The target is a secretion system C-terminal sorting domain-containing protein from Bacteroidota.

Target sequence: MDKHLTVYPISTGDQLNVFATEELSCIRVMDMGGNVLTTTDNLHGKHDTMDIGSLPSATYIVEVTFQDKRTCRSVFVKM

Starting minibinder: MSRRLRRVKRRVLREAKKMGVKDTGPLDEMFEEIAEDPEVAEAFAETIEKASPRRVRAYIKSVLANN

In silico complex, binder last:
């Protein structure tokens, strides 16, 4: 019945790979203070890649919005 | 699960053991979810294969912190 909504962010260099269990619509990257730093809209599929080259090394939050409007958040480290 | 993804899972679990992780359940669950979509599984496996051991360990910490 219910699909587990989750997202798996993987930071590799200047790229953030986002893998999800459902179809993506939007990805937002935020700092730990809650400031939205970058947003990518109009997505499809369960995998996408974002350019995070402008972000300093730190811990960030990624929030994805799925096609059905539900959201999921995860923490990742840019090294 | 594909042979490629099984190999990646084995590598990730090995790294987790080296880090002293006792409960790999969250990692096992992640791989089960990733394996459900073959296209996602292939992209994930390729991403991990290209990652250094240091990156893999950082990723393991992230997965465990989110659970």
């Amino acid at each position: 019945m219910d699909k587990h909504l989750t997202v798996y962010p993987i930071s590799t260099g200047d790229q953030l790979n986002v893998f999800a269990t459902e179809e993506l619509s939007c990805i937002r990257v935020m700092d730990m203070g809650g400031n939205v730093l970058t947003t990518t809209d109009n997505l499809h599929g369960k995998h996408d890649t974002m350019d995070i080259g402008s972000l300093p090394s730190a811990t960030y939050i990624v929030e994805v919005t799925f096609q059905d409007k539900r959201t999921c958040r995860s923490v990742f480290v840019k090294m | 699960m594909s042979r490629r993804l099984r190999r990646v899972k084995r590598r990730v679990l090995r790294e987790a053991k080296k880090m002293g992780v006792k409960d790999t359940g969250p990692l096992d669950e992640m791989f089960e979810e990733i394996a459900e979509d073959p296209e996602v599984a292939e992209a994930f496996a390729e991403t991990i294969e290209k990652a250094s051991p240091r990156r893999v360990r950082a990723y393991i910490k992230s997965v465990l912190a989110n659970n």

All structures and binding outcomes here are computed predictions, and none has been measured.

Step 1 makes the replacement R55->K in helix 4 of the binder, where the arginine only grazes the target's S11 and M79. The variant scores below the starting design, which remains the incumbent, the best design so far. The lysine settles against target T12. Both side chains are positive, and the contacts do not explain the drop.

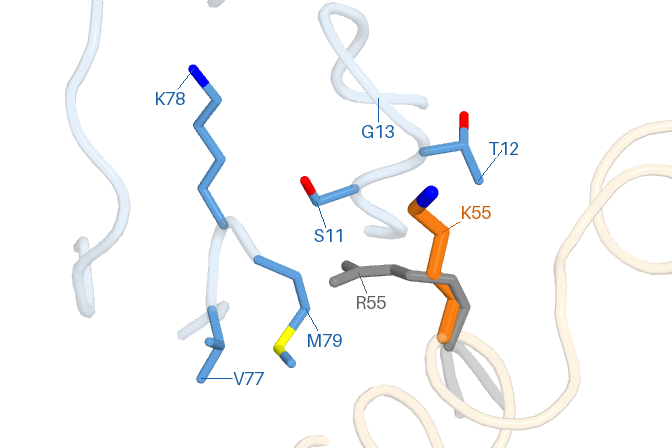
R55->K near target S11, T12 and M79, with the old side chain in gray, the new one in orange and target residues in blue. Dashes in these pictures mark polar contacts in a single prediction; the text counts only contacts that most of the models share.

Step 2 combines V40->L and F44->Y in helix 3 with R55->L and Y59->W in helix 4. V40 rests on the target's F19 and K46, F44 on its I10 and F19, and Y59 on its I10, while R55 skims its S11 and M79. This design ranks far worse than the incumbent. It cannot be placed on the target with confidence. Larger side chains may crowd the hydrophobic patch formed by target I10 and F19, but no single replacement can be blamed.

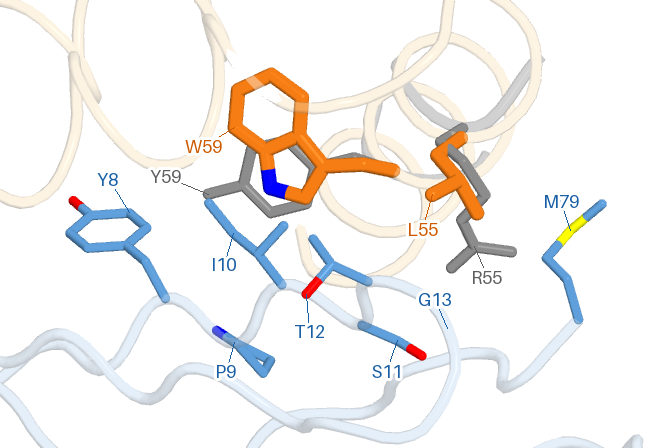
R55->L and Y59->W beside the target stretch from Y8 to G13 and target M79.

Step 3 pairs V21->I, at a loop position with no lasting target contact, with E33->L in helix 2. E33 hydrogen-bonds to the target's Y8 and lies against its H4 and T21. The pair ranks worse. I21 makes no steady contact either, and L33 keeps only target T21. Leucine's side chain cannot accept a hydrogen bond from a tyrosine hydroxyl, a likely cost, although the two replacements are not tested separately.

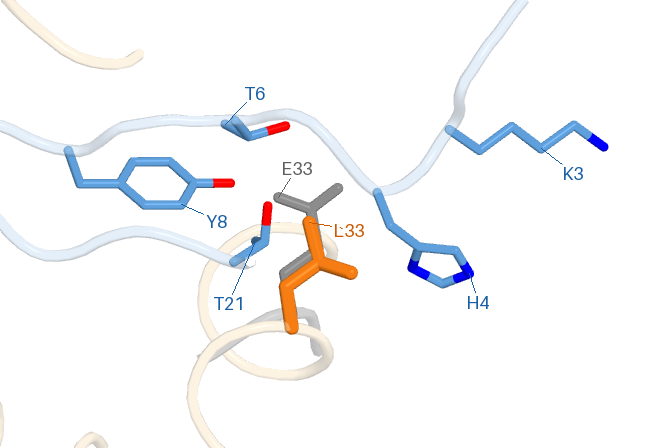
E33->L among target H4, Y8 and T21.

In step 4, D37->E lengthens the loop residue between helices 2 and 3 that forms a salt bridge with target K46. The result scores far below the incumbent. The prediction no longer settles on a reliable binding arrangement. Since the charge is unchanged, the shorter reach of aspartate, or its effect on the shape of the loop, may be what matters.

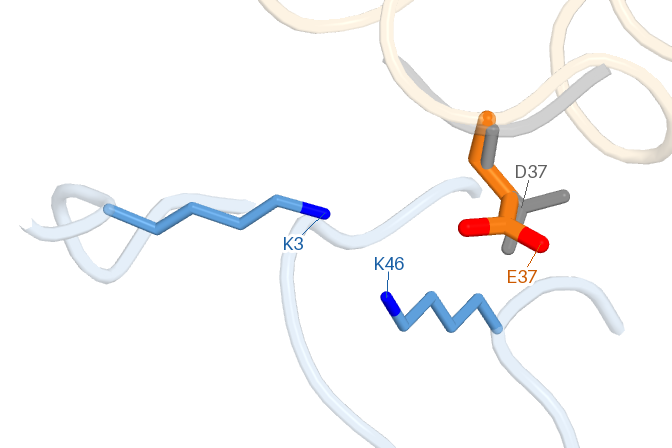
D37->E with target K3 and K46.

Step 5 tries V40->F and F44->N in helix 3. Both original residues touch the target's F19, with V40 also reaching its K46 and F44 its I10. The variant ranks far worse, and its position on the target is uncertain. Asparagine plausibly strips hydrophobic cover from target I10 and F19, which a ring one turn earlier may be unable to restore.

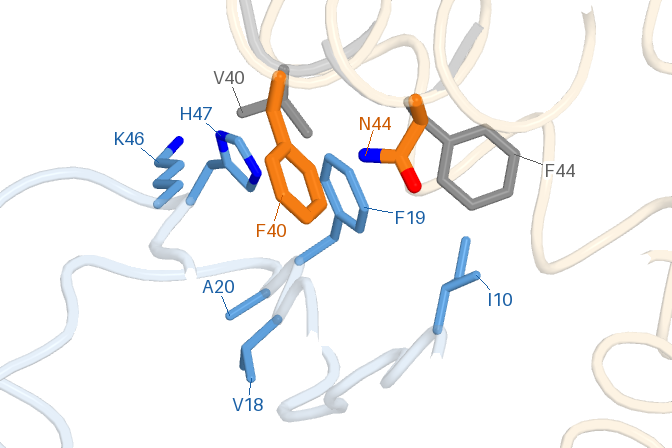
V40->F and F44->N, overlaid on the incumbent's pose, near target I10, F19 and K46.

Step 6 is T47->I, further along helix 3, where threonine sits against the target's I10, N17 and F19. It scores below the incumbent. The isoleucine keeps target I10 and N17 but loses F19. Although it is more hydrophobic, it is also larger, and it may not fit the space that threonine occupies.

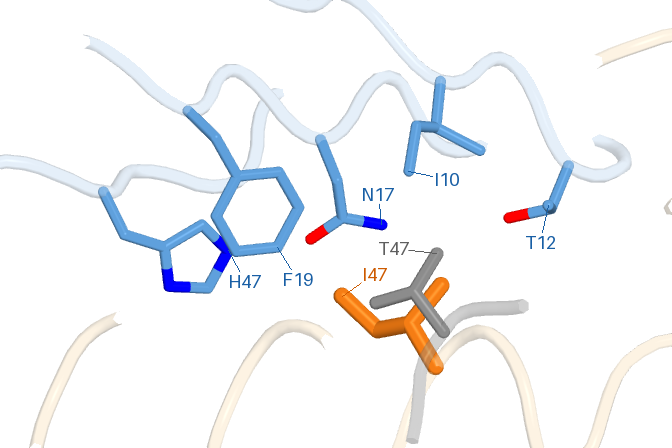
T47->I facing target I10, N17 and F19.

Step 7 reverses a charge in helix 2 with E29->R, at a glutamate that only brushes target H4. The design ranks better and becomes the incumbent, so R29 is carried forward. The arginine has no steady target contact to account for the gain. One possibility is a better charge balance near the target's D2 or within the binder's own acidic helix 2.

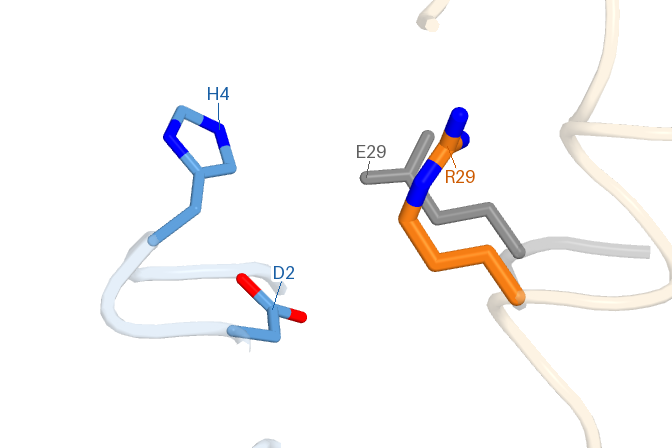
E29->R near target D2 and H4.

Step 8 brings together E33->R and F44->L. E33 hydrogen-bonds to target Y8 and touches target T21, while F44 covers target I10 and F19. The variant scores far below the incumbent, with no dependable model of the complex. Losing the hydrogen-bond acceptor, losing the aromatic ring, or both could be responsible.

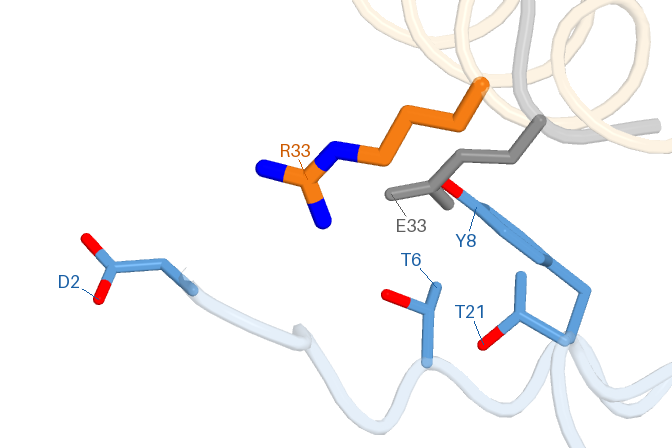
E33->R beside target T6, Y8 and T21.

In step 9, D37->L replaces the loop's salt-bridge partner for target K46, and F44->I replaces the ring on target I10 and F19. This pair ranks far worse. The binder's placement is too uncertain to read contacts from. Leucine cannot pair with a charge, and isoleucine lacks phenylalanine's broad, flat face, so either could contribute.

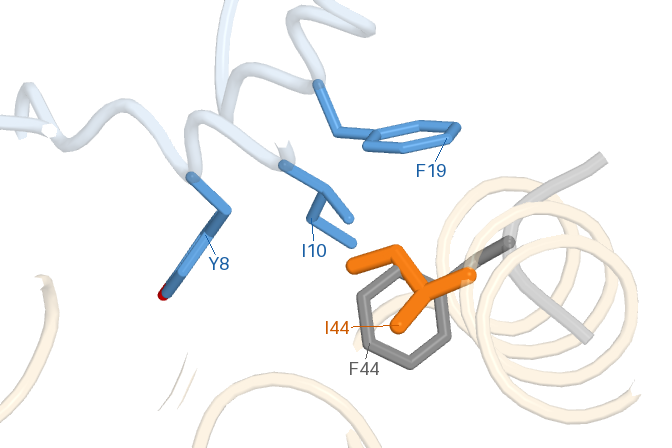
F44->I with target Y8, I10 and F19.

Step 10 makes V40->I, A43->I and T47->V along helix 3, plus R55->K. In the incumbent, V40 touches the target's K46, A43 its H47, T47 its I10, N17 and F19, and R55 its T12. The combination ranks worse. Both new isoleucines add contact with target F19, but V47 loses target I10, and K55 only skims target T12 and G13. R55->K was unfavorable alone in step 1, so it may mask whatever the helix 3 replacements offer.

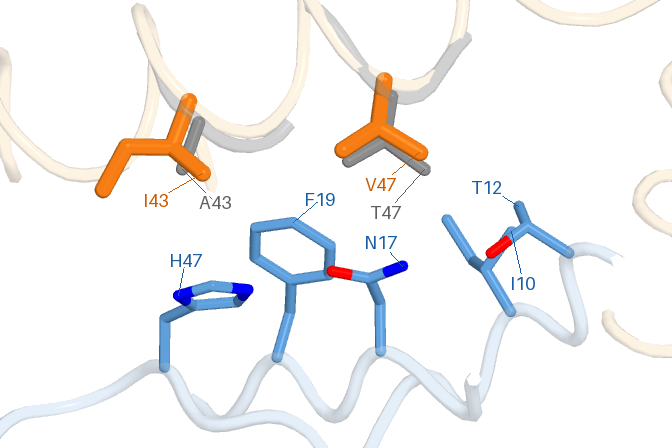
T47->V and A43->I across from target I10, N17, F19 and H47.

Step 11 combines D37->N, A43->V, F44->L and N67->Y. D37 pairs with the target's K46, A43 meets its H47, and F44 lies on its I10 and F19, while the terminal N67 has no stable partner. The design scores far below the incumbent. No trustworthy docked arrangement emerges. As in step 9, the loop's charge and the ring at binder position 44 disappear together, which makes them the leading suspects.

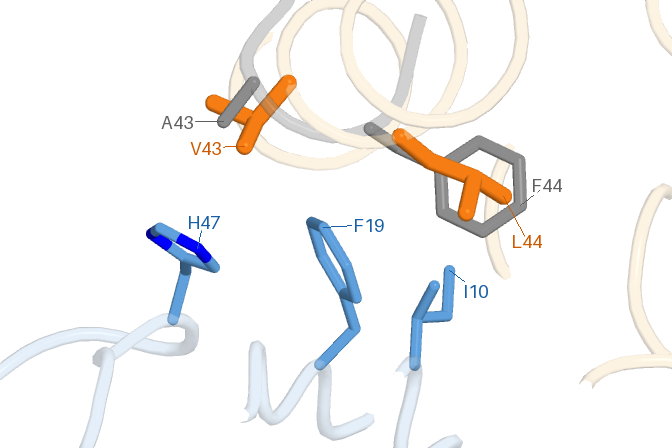
A43->V and F44->L near target I10, F19 and H47.

Step 12 enlarges two alanines with A43->I and A51->L. A43 touches target H47, and A51, in the loop after helix 3, has no steady contact. The variant scores above the incumbent and takes its place, with both replacements kept. I43 now spans target F19 and H47, and L51 reaches target I10, although binder R55 comes away from target T12. Fuller nonpolar cover of the hydrophobic patch probably explains the gain, but the credit cannot be divided between the two.

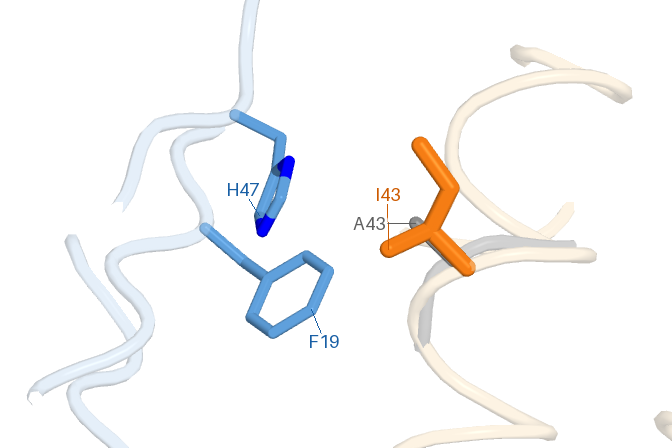
A43->I beside target F19 and H47.

Step 13 tests L51->E with S62->Y. L51 leans on target I10, and S62, in helix 4, makes only light contact with target V75 in this incumbent. The result ranks far worse. E51 hydrogen-bonds to target T12, while Y62 lies on target P9 and hydrogen-bonds to target S74 and the backbone of V75. Meanwhile binder T47 loses target N17 and F19, and binder R54 loses target M79. The new hydrogen bonds apparently do not repay the lost packing, including the leucine's cover of target I10.

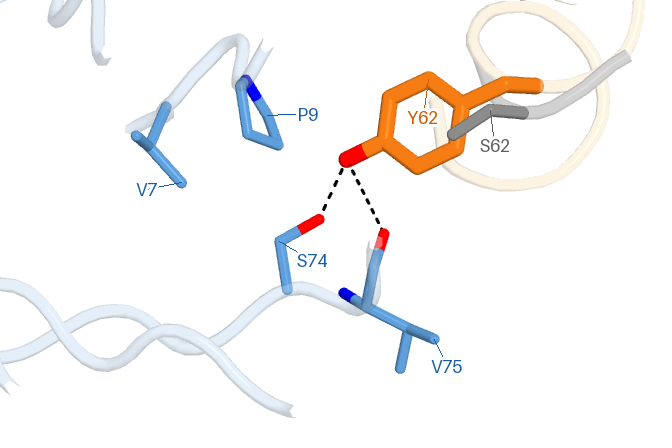
S62->Y near target P9, S74 and V75.

Step 14 joins D37->E to I43->Y. Here D37 is only just in touch with target K46, and I43 rests on target F19 and H47. The variant scores far below the incumbent. Yet E37 forms a salt bridge with target K46, Y43 keeps both partners, and binder I34 and L51 gain contact with target Y8 and T12, respectively. These contacts do not explain the fall, although D37->E alone caused a large one in step 4.

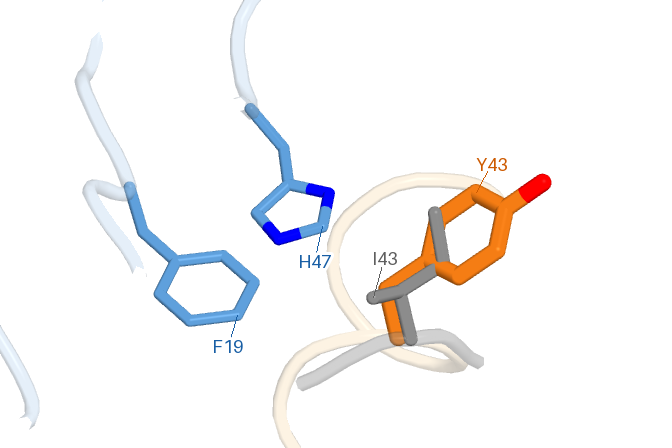
I43->Y with target F19 and H47.

Step 15 introduces I34->T, F44->Y, L51->E and Y59->H. I34, in helix 2, grazes target Y8 and F19. The other three all touch target I10, and F44 also meets target F19. The design ranks far worse. Y44 and H59 keep their predecessors' partners, T34 has no steady contact, and E51 shifts to target T12. Binder V63 gains target Y8, but binder T47 loses target F19 and binder A58 loses target M79. More polar side chains probably suit the hydrophobic patch poorly, though their separate effects are unknown.

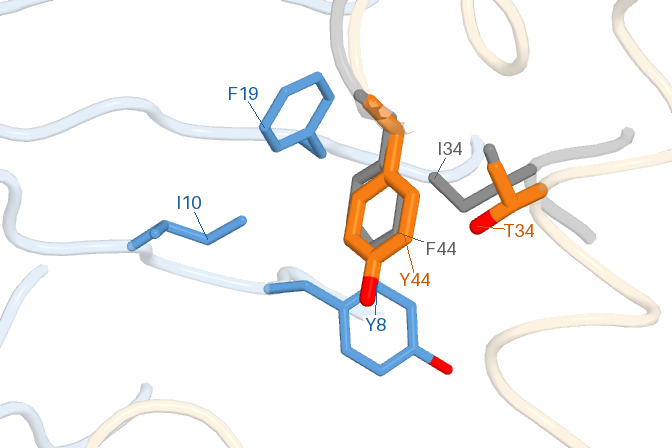
F44->Y and I34->T around target Y8, I10 and F19.

Step 16 makes V40->I and T47->V in helix 3, and Y59->L and K61->L in helix 4. V40 contacts the target's K46, T47 its I10, N17 and F19, and Y59 its I10, while K61 has no lasting contact. The variant ranks better, and all four replacements pass into the new incumbent. I40 adds target F19, V47 and L59 keep the existing partners, and L61 stays off the interface. Binder R55 regains target T12 as binder I48 loses target I10. Valine is close to threonine in shape but lacks the hydroxyl, so a more hydrophobic face with little added bulk may be the benefit. V40->I and T47->V also appeared in step 10, so they do not guarantee a gain.

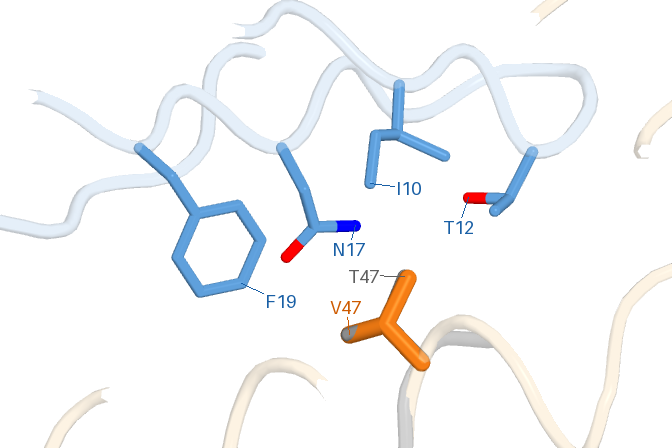
T47->V next to target I10, N17 and F19.

Step 17 pairs E33->Q with N66->R. E33 hydrogen-bonds to target Y8 and touches target T21. N66, at the end of helix 4, sits against target S74 and hydrogen-bonds to it and to the backbone of target V75. The design ranks about level with the incumbent, which stays. Q33 preserves the glutamate's contacts, suggesting that the hydrogen bond needs no charge. R66 keeps a bond to target S74, trades V75 for bonds to target T6 and the V7 backbone, and lies along target Y8. The new network may simply be worth about as much as the old.

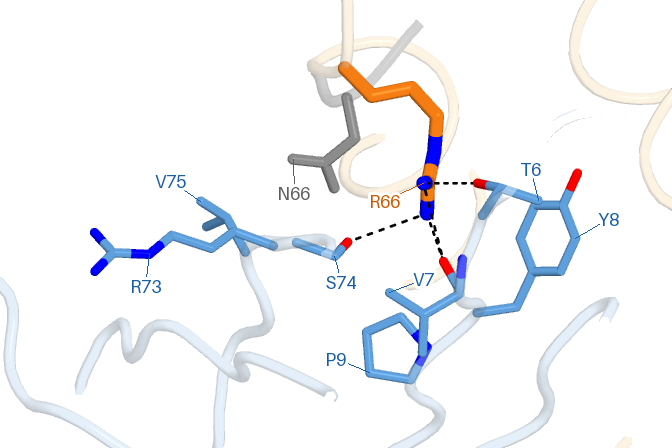
N66->R among target T6, V7, Y8, S74 and V75.

Step 18 is R55->Q, at an arginine that now rests on target T12. It scores about the same as the incumbent and is not kept. The glutamine makes only glancing contact with target S11, T12, G13 and M79. Neither the positive charge nor the contact with T12 seems to contribute much here.

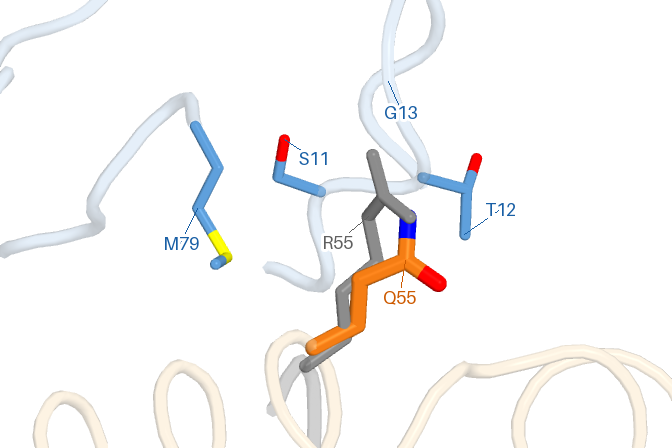
R55->Q beside target S11, T12, G13 and M79.

Step 19 makes V63->K in helix 4, where valine sits against target Y8. The variant scores below the incumbent. K63 still touches that tyrosine, and binder I34 and I48 pick up target Y8 and I10, respectively, but binder S62 loses its hydrogen bond to the backbone of target V75. The long, charged side chain may disturb how helix 4 lies along that strand.

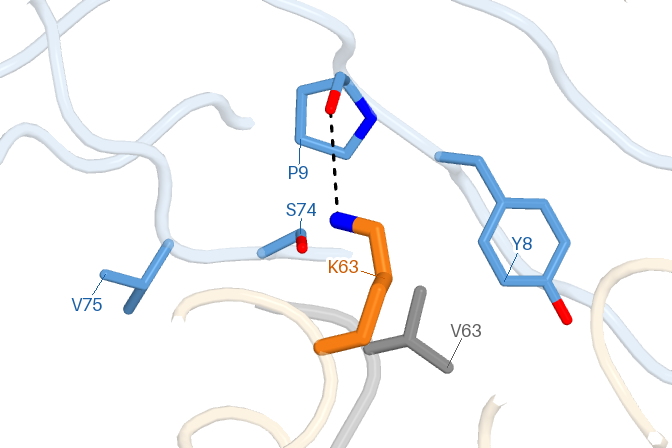
V63->K near target Y8, P9, S74 and V75.

The best design overall is the incumbent from step 16, which carries E29->R, V40->I, A43->I, T47->V, A51->L, Y59->L and K61->L. It ranks far better than the starting design, and its interface is predicted with confidence.

Final sequence: MSRRLRRVKRRVLREAKKMGVKDTGPLDRMFEEIAEDPEIAEIFAEVIEKLSPRRVRALILSVLANN

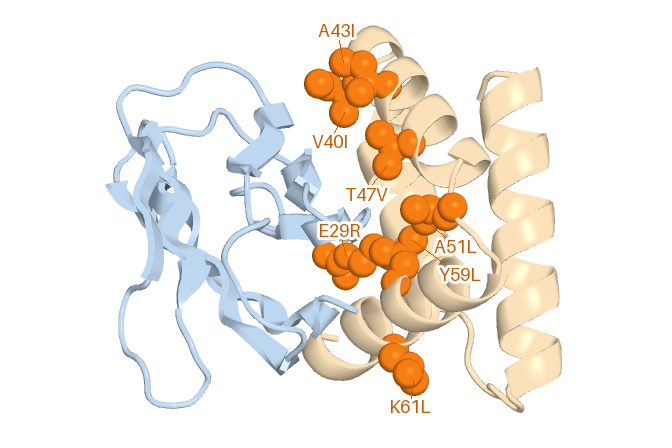
The whole final complex, with the target in pale blue, the binder in pale orange and the side chains that differ from the start as orange spheres.

The predictions favor a binder that covers the target's strand residues I10 and F19 with closely fitting nonpolar side chains. Binder F44 and V47 touch both. Binder I40 and I43 cover target F19 while reaching target K46 and H47, respectively, and binder L51 and L59 close in on target I10. These aliphatic residues arrived in groups, so the support is for the combination.

Around that core, the predictions favor aspartate at binder position 37 for target K46, a hydrogen-bonding glutamate or glutamine at 33 for target Y8, and nonpolar M30 and V63 against the same tyrosine. Binder S62 and N66 supply hydrogen bonds to the target strand at S74 and V75. At the rim, binder E36 forms a salt bridge with target K3, and binder R54 rests on target M79. Arginine is preferred to glutamate at binder position 29, despite making no steady contact, and position 55 accepts arginine or glutamine.

The single replacements to avoid are D37->E above all, then T47->I, R55->K and V63->K. Every design that replaces F44 or puts glutamate at 51 ranks far worse, though always alongside other replacements. The predictions therefore favor keeping phenylalanine at binder position 44 and surrounding it with moderately sized hydrophobic side chains rather than charges or bigger rings.